# Substitutions in a minibinder against a Methylobacterium LexA-domain protein

The target was a LexA repressor DNA-binding domain-containing protein from an unclassified Methylobacterium.

Target sequence: MTDARAYGLTTRARELLAVLREWILVRGVTPTYAELAEEVGLNSKSGVHRLISQLEARGLVRRLPDKWQSITLVEPHTIALPEDVAFALRHAARAAGRTPEEHVAALVRHHCPAPSPF

Starting binder: QKIYLDFYGVSEKQKEKLSELSEWLKEAAKYPMSLKESEEILEIVMAFLAENLGEDSPITVRQ

Folding the sequences together gives this model.
Amino acid sequence: MTDARAYGLTTRARELLAVLREWILVRGVTPTYAELAEEVGLNSKSGVHRLISQLEARGLVRRLPDKWQSITLVEPHTIALPEDVAFALRHAARAAGRTPEEHVAALVRHHCPAPSPF
Amino acid sequence: QKIYLDFYGVSEKQKEKLSELSEWLKEAAKYPMSLKESEEILEIVMAFLAENLGEDSPITVRQ
């Protein structure tokens, strides 16, 4: 499973997500609700709206409130840590009593300007 | 075991910076690294992330 946010989606919602990814990421164009309905074989925009709401509730897409039919994908950018660096991260996190995620957050914060205590 | 860093809500400029970091890491990984060298690279990575993303972009660590 490559994306936990997609767990439990209906077949239709998964199809719509795939269509959105193809259009936005490959074609570089945001489809209209009518185009989406045609691509997934729905007879109405209300069906598309409901599927988009499911995707949005799972954090897979976002609508812009001020822009008619503007939908963006909420996709992470991913970096793989080399195995030796991953080991070093786990080693340091364990020594600090943290999970790797907690330790990454702490390290990034350490390199940022300290927040004002005032 | 592998570790992945997932970055949400990043701009296109930030994605370019993250891609640069990813390529740099691939180059560094061509040679075996001691624990000390790996810790140094980890610090460089975290400093780079702080400089280019700040605190507003959450990072998920996926194992």

All structures and binding effects were computed rather than measured, and may be mistaken.

## 1. Tyr8Thr + Leu42Ile

The binder with Tyr8Thr + Leu42Ile was predicted to match the starting design. Strand residue 8 kept target Pro76 and added Arg5, while helical residue 42 exchanged target Leu107 for Ala88, retaining Val85 and Leu89. Isoleucine apparently preserved the hydrophobic fit.

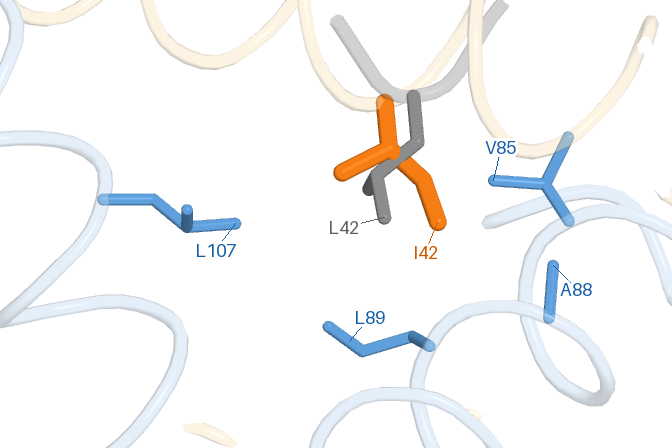
Leu42Ile beside target Val85, Ala88, Leu89 and Leu107, with the old side chain gray, the new orange and the target blue. Here and below, any dashes link polar atoms that lie close in one sampled model; a bond that most other predictions lack is treated as absent in the text.

## 2. Glu51Arg + Thr60Glu

Put simply, Glu51Arg + Thr60Glu tightened predicted binding, and this variant became the best design so far. In the second strand, threonine had only grazed target Glu101, whereas glutamate formed a salt bridge with target Arg21 and packed against Tyr7. Helical residue 51 made no lasting contact in either form. The charge pair was the likelier cause, although neither substitution was tested alone.

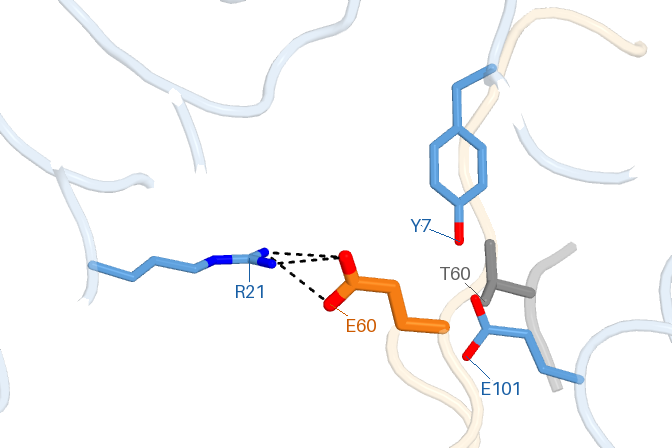
Thr60Glu with target Tyr7, Arg21 and Glu101.

## 3. Gln1Gly + Lys2Ile

For Gln1Gly + Lys2Ile, the prediction was no appreciable change in affinity. At the binder's N-terminus, glycine kept the backbone hydrogen bond to target Arg90, while isoleucine lost the one made by lysine. Neither original side chain appeared essential.

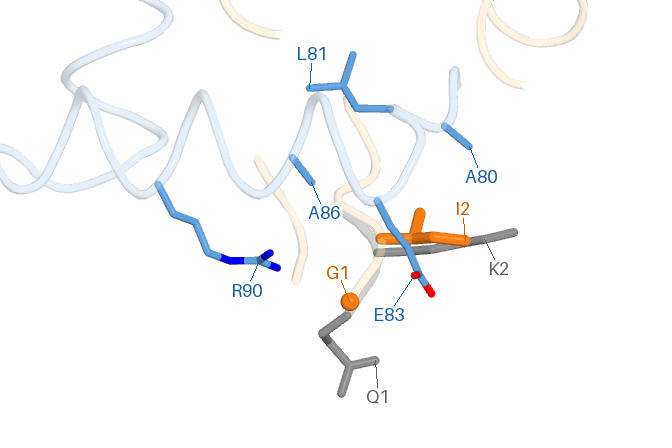
Gln1Gly + Lys2Ile with target Ala80, Leu81, Glu83, Ala86 and Arg90.

## 4. Ile3Met + Pro58Asp

In the model, Ile3Met + Pro58Asp seemed to bind about as strongly as the best design so far. Methionine retained isoleucine's contacts around target Leu89 and reached Pro100. Aspartate, in the second strand, gained a salt bridge with target Arg58 but gave up proline's packing on Tyr7 and Leu60, perhaps an even trade.

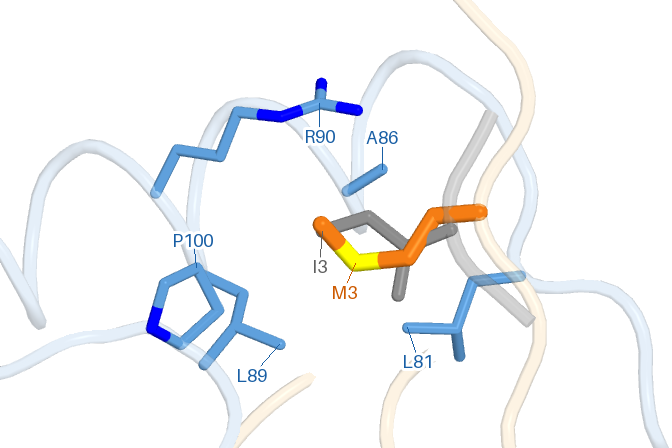
Ile3Met with target Leu81, Ala86, Leu89, Arg90 and Pro100.

## 5. Phe7Met + Leu42Pro

The Phe7Met + Leu42Pro variant probably bound worse, according to the prediction. Methionine kept the strand pairing with target His77 and the packing on Ile79, but no longer packed on His77. Proline lost leucine's contact with target Leu107 and, lacking an amide hydrogen, may have distorted the second helix.

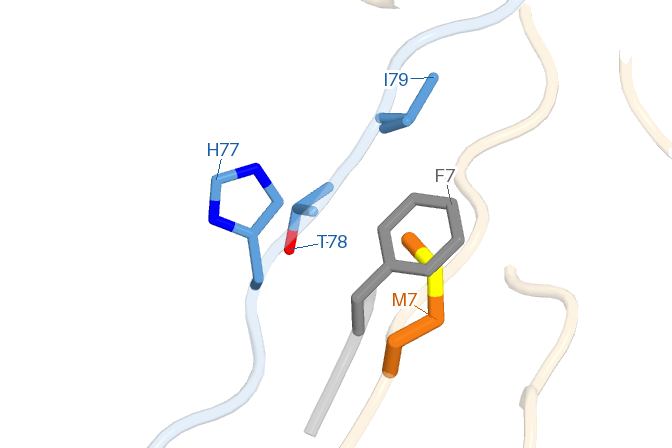
Phe7Met with target His77, Thr78 and Ile79.

## 6. Ser57Ala + Pro58Val

Once Ser57Ala + Pro58Val was in the sequence, predicted affinity was higher, and both substitutions were carried forward. Loop residue 57, previously without stable contact, made a backbone hydrogen bond to target Arg58. Valine packed on target Leu9 instead of Tyr7, keeping Arg58 and Leu60, and binder Ile59 gained backbone pairing with target Tyr7. Replacing proline with a strand-favoring residue may have enabled this pairing, though alanine could also have contributed.

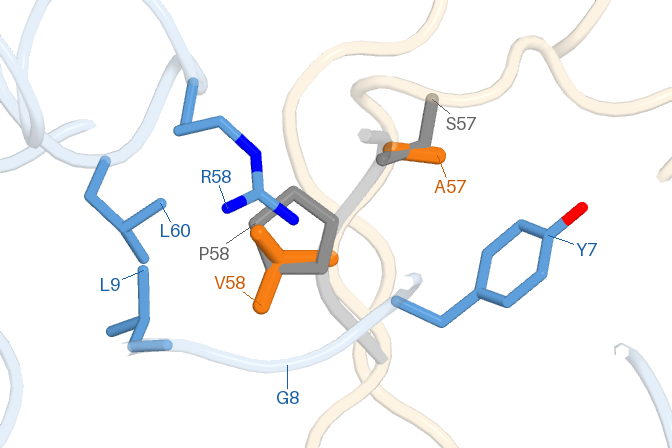
Ser57Ala + Pro58Val with target Tyr7, Gly8, Leu9, Arg58 and Leu60.

## 7. Ile3Leu + Phe7Lys

The binder with Ile3Leu + Phe7Lys was predicted to fall far short of the best design so far. Leucine lost packing on target Leu81 but kept its other contacts. Lysine retained backbone pairing yet packed on neither target His77 nor Ile79, and neighboring binder Tyr8 lost several contacts. Placing a charge against target Ile79 was the more plausible cause.

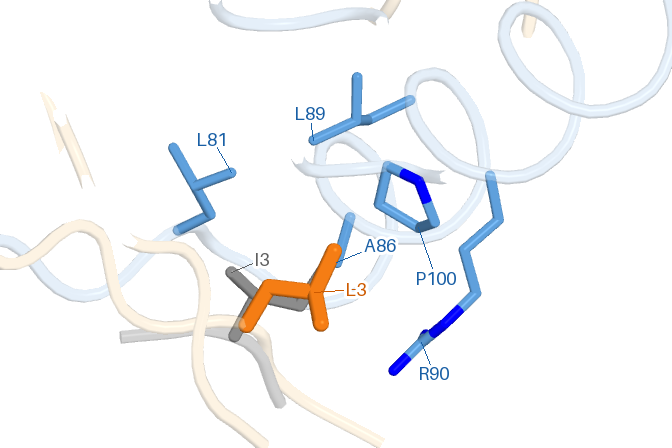
Ile3Leu with target Leu81, Ala86, Leu89, Arg90 and Pro100.

## 8. Leu21Met + Met33Ser

In short, Leu21Met + Met33Ser left modelled binding much as before. First-helix residue 21 went from packing on target Ile79 to merely brushing it. Loop residue 33 kept both its packing and its backbone hydrogen bond with target Asp84, suggesting that a long side chain was unnecessary.

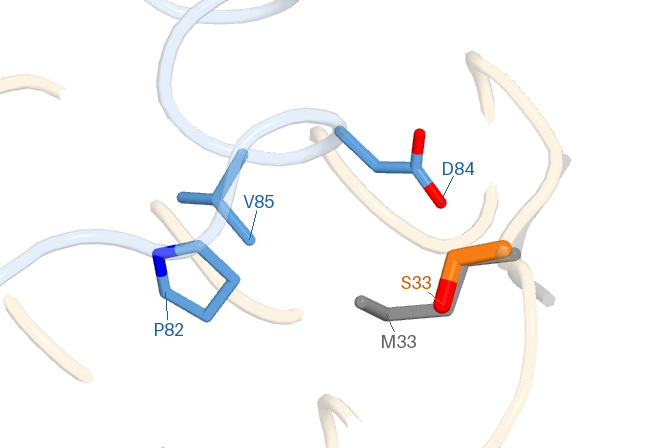
Met33Ser with target Pro82, Asp84 and Val85.

## 9. Glu39Asp + Leu49Phe

For Glu39Asp + Leu49Phe, the computed outcome was essentially unchanged affinity. In the second helix, residue 39 remained marginal to target Ala88, while phenylalanine kept Val108 and reached Ile79. Binder Leu18 and Leu21 lost that same isoleucine, so the ring may simply have redistributed the packing.

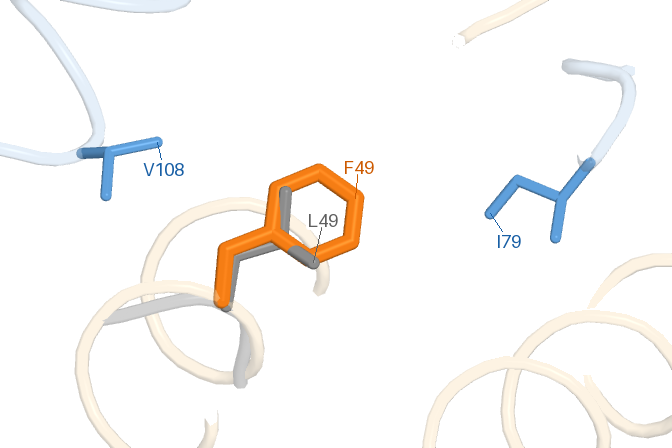
Leu49Phe with target Ile79 and Val108.

## 10. Lys2Ala + Leu35Phe

The Lys2Ala + Leu35Phe variant appeared, by prediction, about as strong a binder as the best design so far. Alanine preserved the backbone hydrogen bond to target Arg90. Early in the second helix, phenylalanine added target His91 to leucine's contacts with Phe87 and Ala88, without evident benefit.

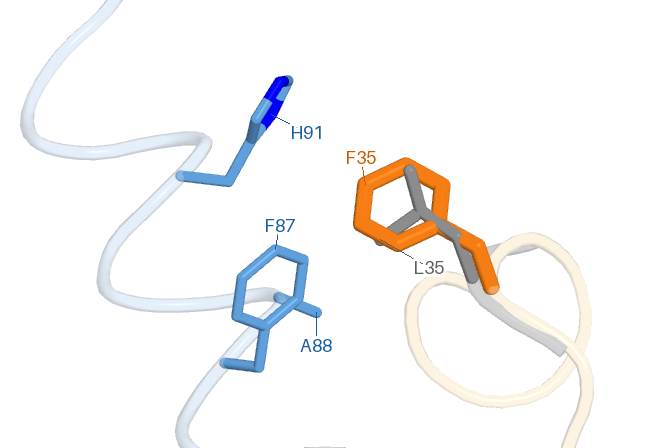
Leu35Phe with target Phe87, Ala88 and His91.

## 11. Tyr8Arg + Ile59Ser

The Tyr8Arg + Ile59Ser variant was expected to bind far worse. Tyrosine had hydrogen-bonded to target Arg21 and packed on Gly59, Leu60, Val74 and Pro76. Arginine kept Pro76 and bonded to the Val74 backbone, but brought like charge near Arg21. Serine lost isoleucine's strand pairing with target Tyr7 and its packing on Tyr7 and Val104. Repulsion and lost hydrophobic packing could both have contributed.

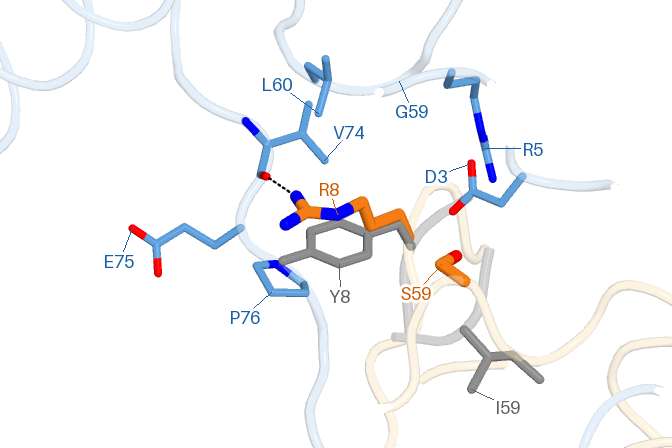
Tyr8Arg + Ile59Ser with target Asp3, Arg5, Gly59, Leu60, Val74, Glu75 and Pro76.

## 12. Asp6Arg + Ser19Gly

With Asp6Arg + Ser19Gly in place, predicted affinity held steady. In the first strand, arginine replaced a hydrogen bond to target Thr78 with packing, kept Pro76 and approached Arg21, so like charge there was not always costly. Helical residue 19 hardly reached target His77 in either form.

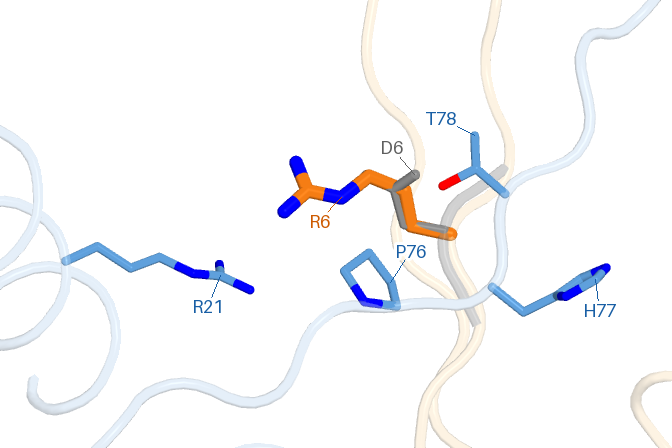
Asp6Arg with target Arg21, Pro76, His77 and Thr78.

## 13. Leu21Phe + Glu39Thr

The binder with Leu21Phe + Glu39Thr roughly equaled the best design so far in predicted affinity. Phenylalanine lost leucine's contact with target Ile79, and threonine, like glutamate, only skimmed target Ala88. Both helical positions seemed peripheral.

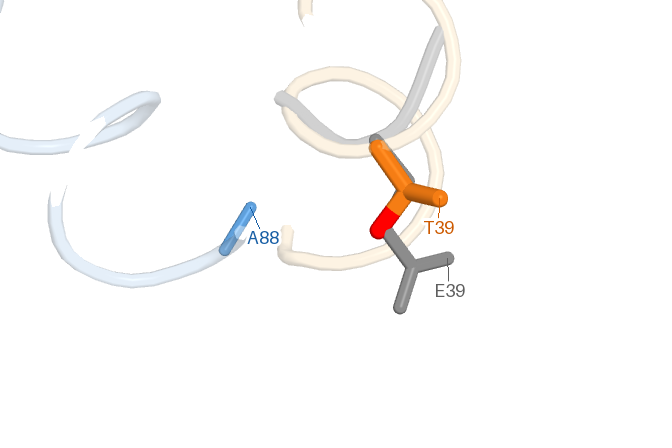
Glu39Thr with target Ala88.

## 14. Gln1Gly + Ser38Gly

Simply stated, Gln1Gly + Ser38Gly made little difference to predicted binding. The terminal backbone bond to target Arg90 again survived. In the second helix, glycine lost serine's packing on target Asp84 and its hydrogen bond to that residue's backbone, interactions that were apparently dispensable.

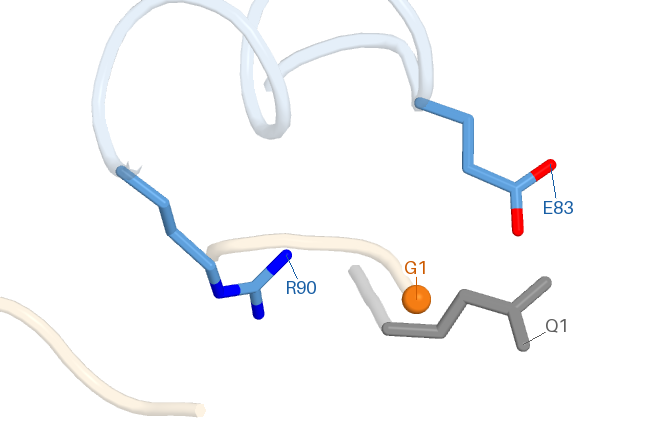
Gln1Gly with target Glu83 and Arg90.

## 15. Leu25Val + Leu49Val

For Leu25Val + Leu49Val, neither a gain nor a loss of affinity was predicted. Residue 25 still packed on target Pro82 and residue 49 on target Val108, so smaller hydrophobic side chains seemed sufficient in both helices.

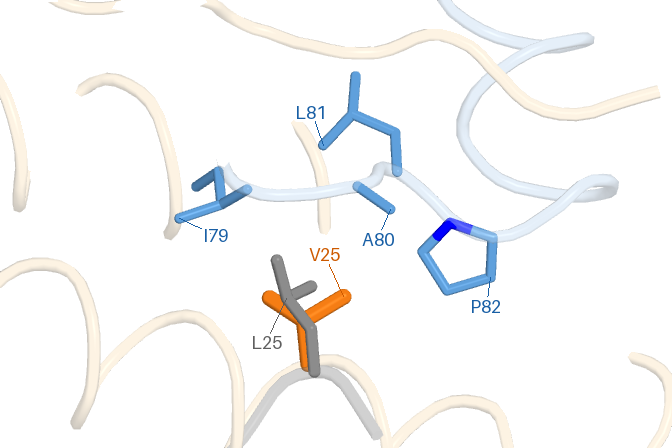
Leu25Val with target Ile79, Ala80, Leu81 and Pro82.

## 16. Phe7Ile + Glu43Asp

The model suggested that Phe7Ile + Glu43Asp bound about as strongly as the best design so far. Helical residue 43 retained its hydrogen bond to target His111. Isoleucine, like methionine earlier, kept the strand pairing and target Ile79 while losing packing on His77. This implied that aromaticity was optional, and pointed toward proline as the liability in variant 5.

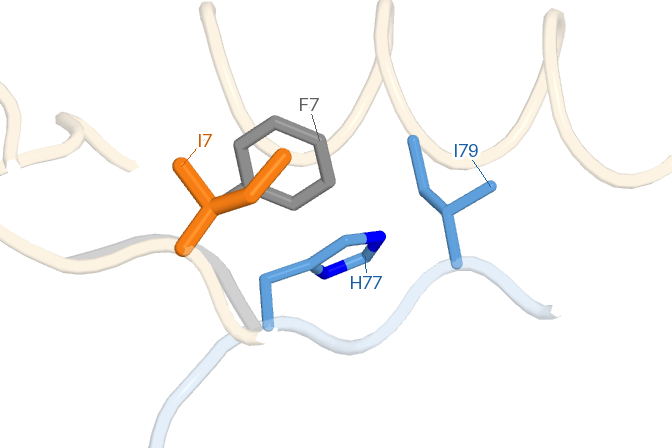
Phe7Ile with target His77 and Ile79.

## 17. Met33Arg + Ile59Ala

The Met33Arg + Ile59Ala variant bound much worse, as modelled. Arginine exchanged methionine's packing and backbone bond with target Asp84 for a salt bridge. Alanine lost target Tyr7 and Val104, and binder Gly9 lost its backbone pairing with target Arg58, both as in variant 11. The repetition implicated the shortening of binder Ile59, although it was never tested alone.

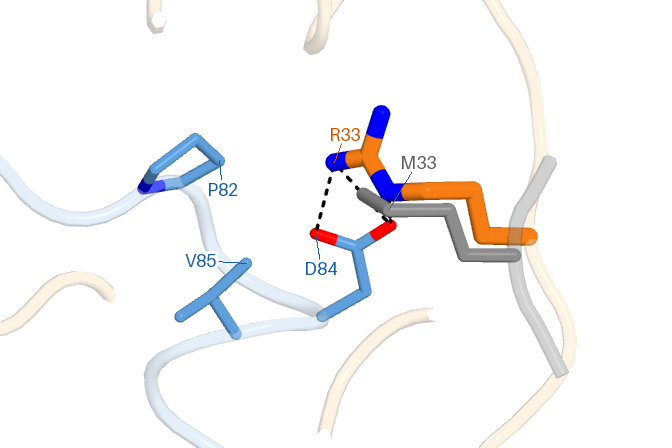
Met33Arg with target Pro82, Asp84 and Val85.

## 18. Ile3Trp + Tyr4Met

After Ile3Trp + Tyr4Met was introduced, computed affinity stayed about level. Tryptophan kept the backbone pairing with target Leu81 but traded packing on it for Pro100, suggesting room for bulk. In the first strand, methionine covered target Thr78 and Ala80 as tyrosine had.

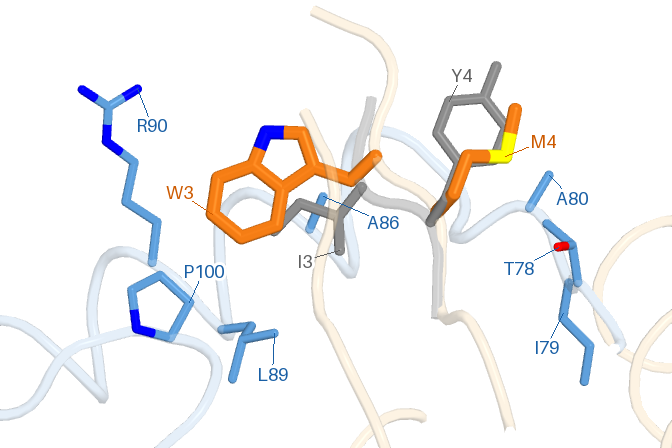
Ile3Trp + Tyr4Met with target Thr78, Ile79, Ala80, Ala86, Leu89, Arg90 and Pro100.

## 19. Asp6Glu + Gly9Asn

The binder with Asp6Glu + Gly9Asn was predicted to rank alongside the best design so far. Glutamate kept target Pro76 but lost the Thr78 hydrogen bond, and loop residue 9 packed against target Arg58 instead of pairing with its backbone. Neither bond appeared essential.

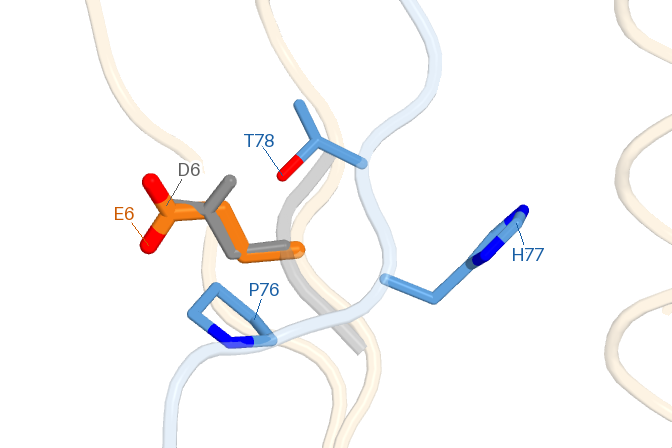
Asp6Glu with target Pro76, His77 and Thr78.

## Final design and target preferences

The best design overall was variant 6, carrying Glu51Arg + Ser57Ala + Pro58Val + Thr60Glu. Its predicted binding far exceeded that of the start, and its interface was modelled with confidence.

Final binder: QKIYLDFYGVSEKQKEKLSELSEWLKEAAKYPMSLKESEEILEIVMAFLARNLGEDAVIEVRQ

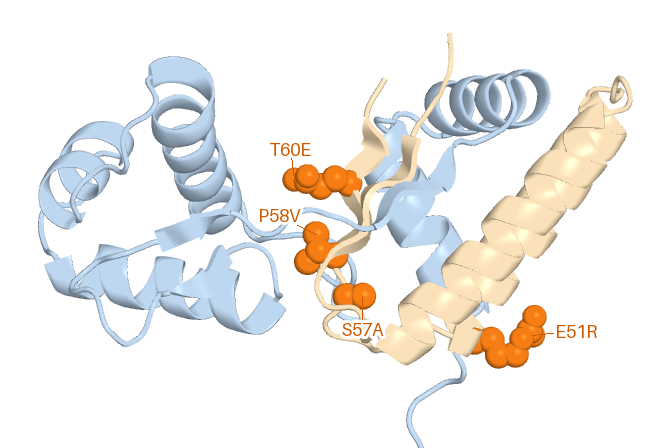
The final complex, with the target pale blue, the binder pale orange and side chains differing from the start as orange spheres.

The predictions favored backbone pairing of binder residues 3, 5 and 7 with target Leu81, Ile79 and His77, with hydrophobic side chains at positions 3 and 7. The second helix covered target Val85, Leu89, Val104 and Val108 with nonpolar residues at binder positions 42, 46 and 49. In the binder's second strand, the favored combination was Ala57 leading into Val58, Ile59 against target Tyr7 and Val104, and Glu60 opposite target Arg21, which binder Tyr8 also engaged. Binder positions 1, 2, 6, 21 and 39 tolerated varied side chains.

With the caveat that substitutions were always paired, the predictions argued chiefly against a small residue at binder position 59, lysine at 7 and proline at 42, and less clearly against arginine at 8 or 33.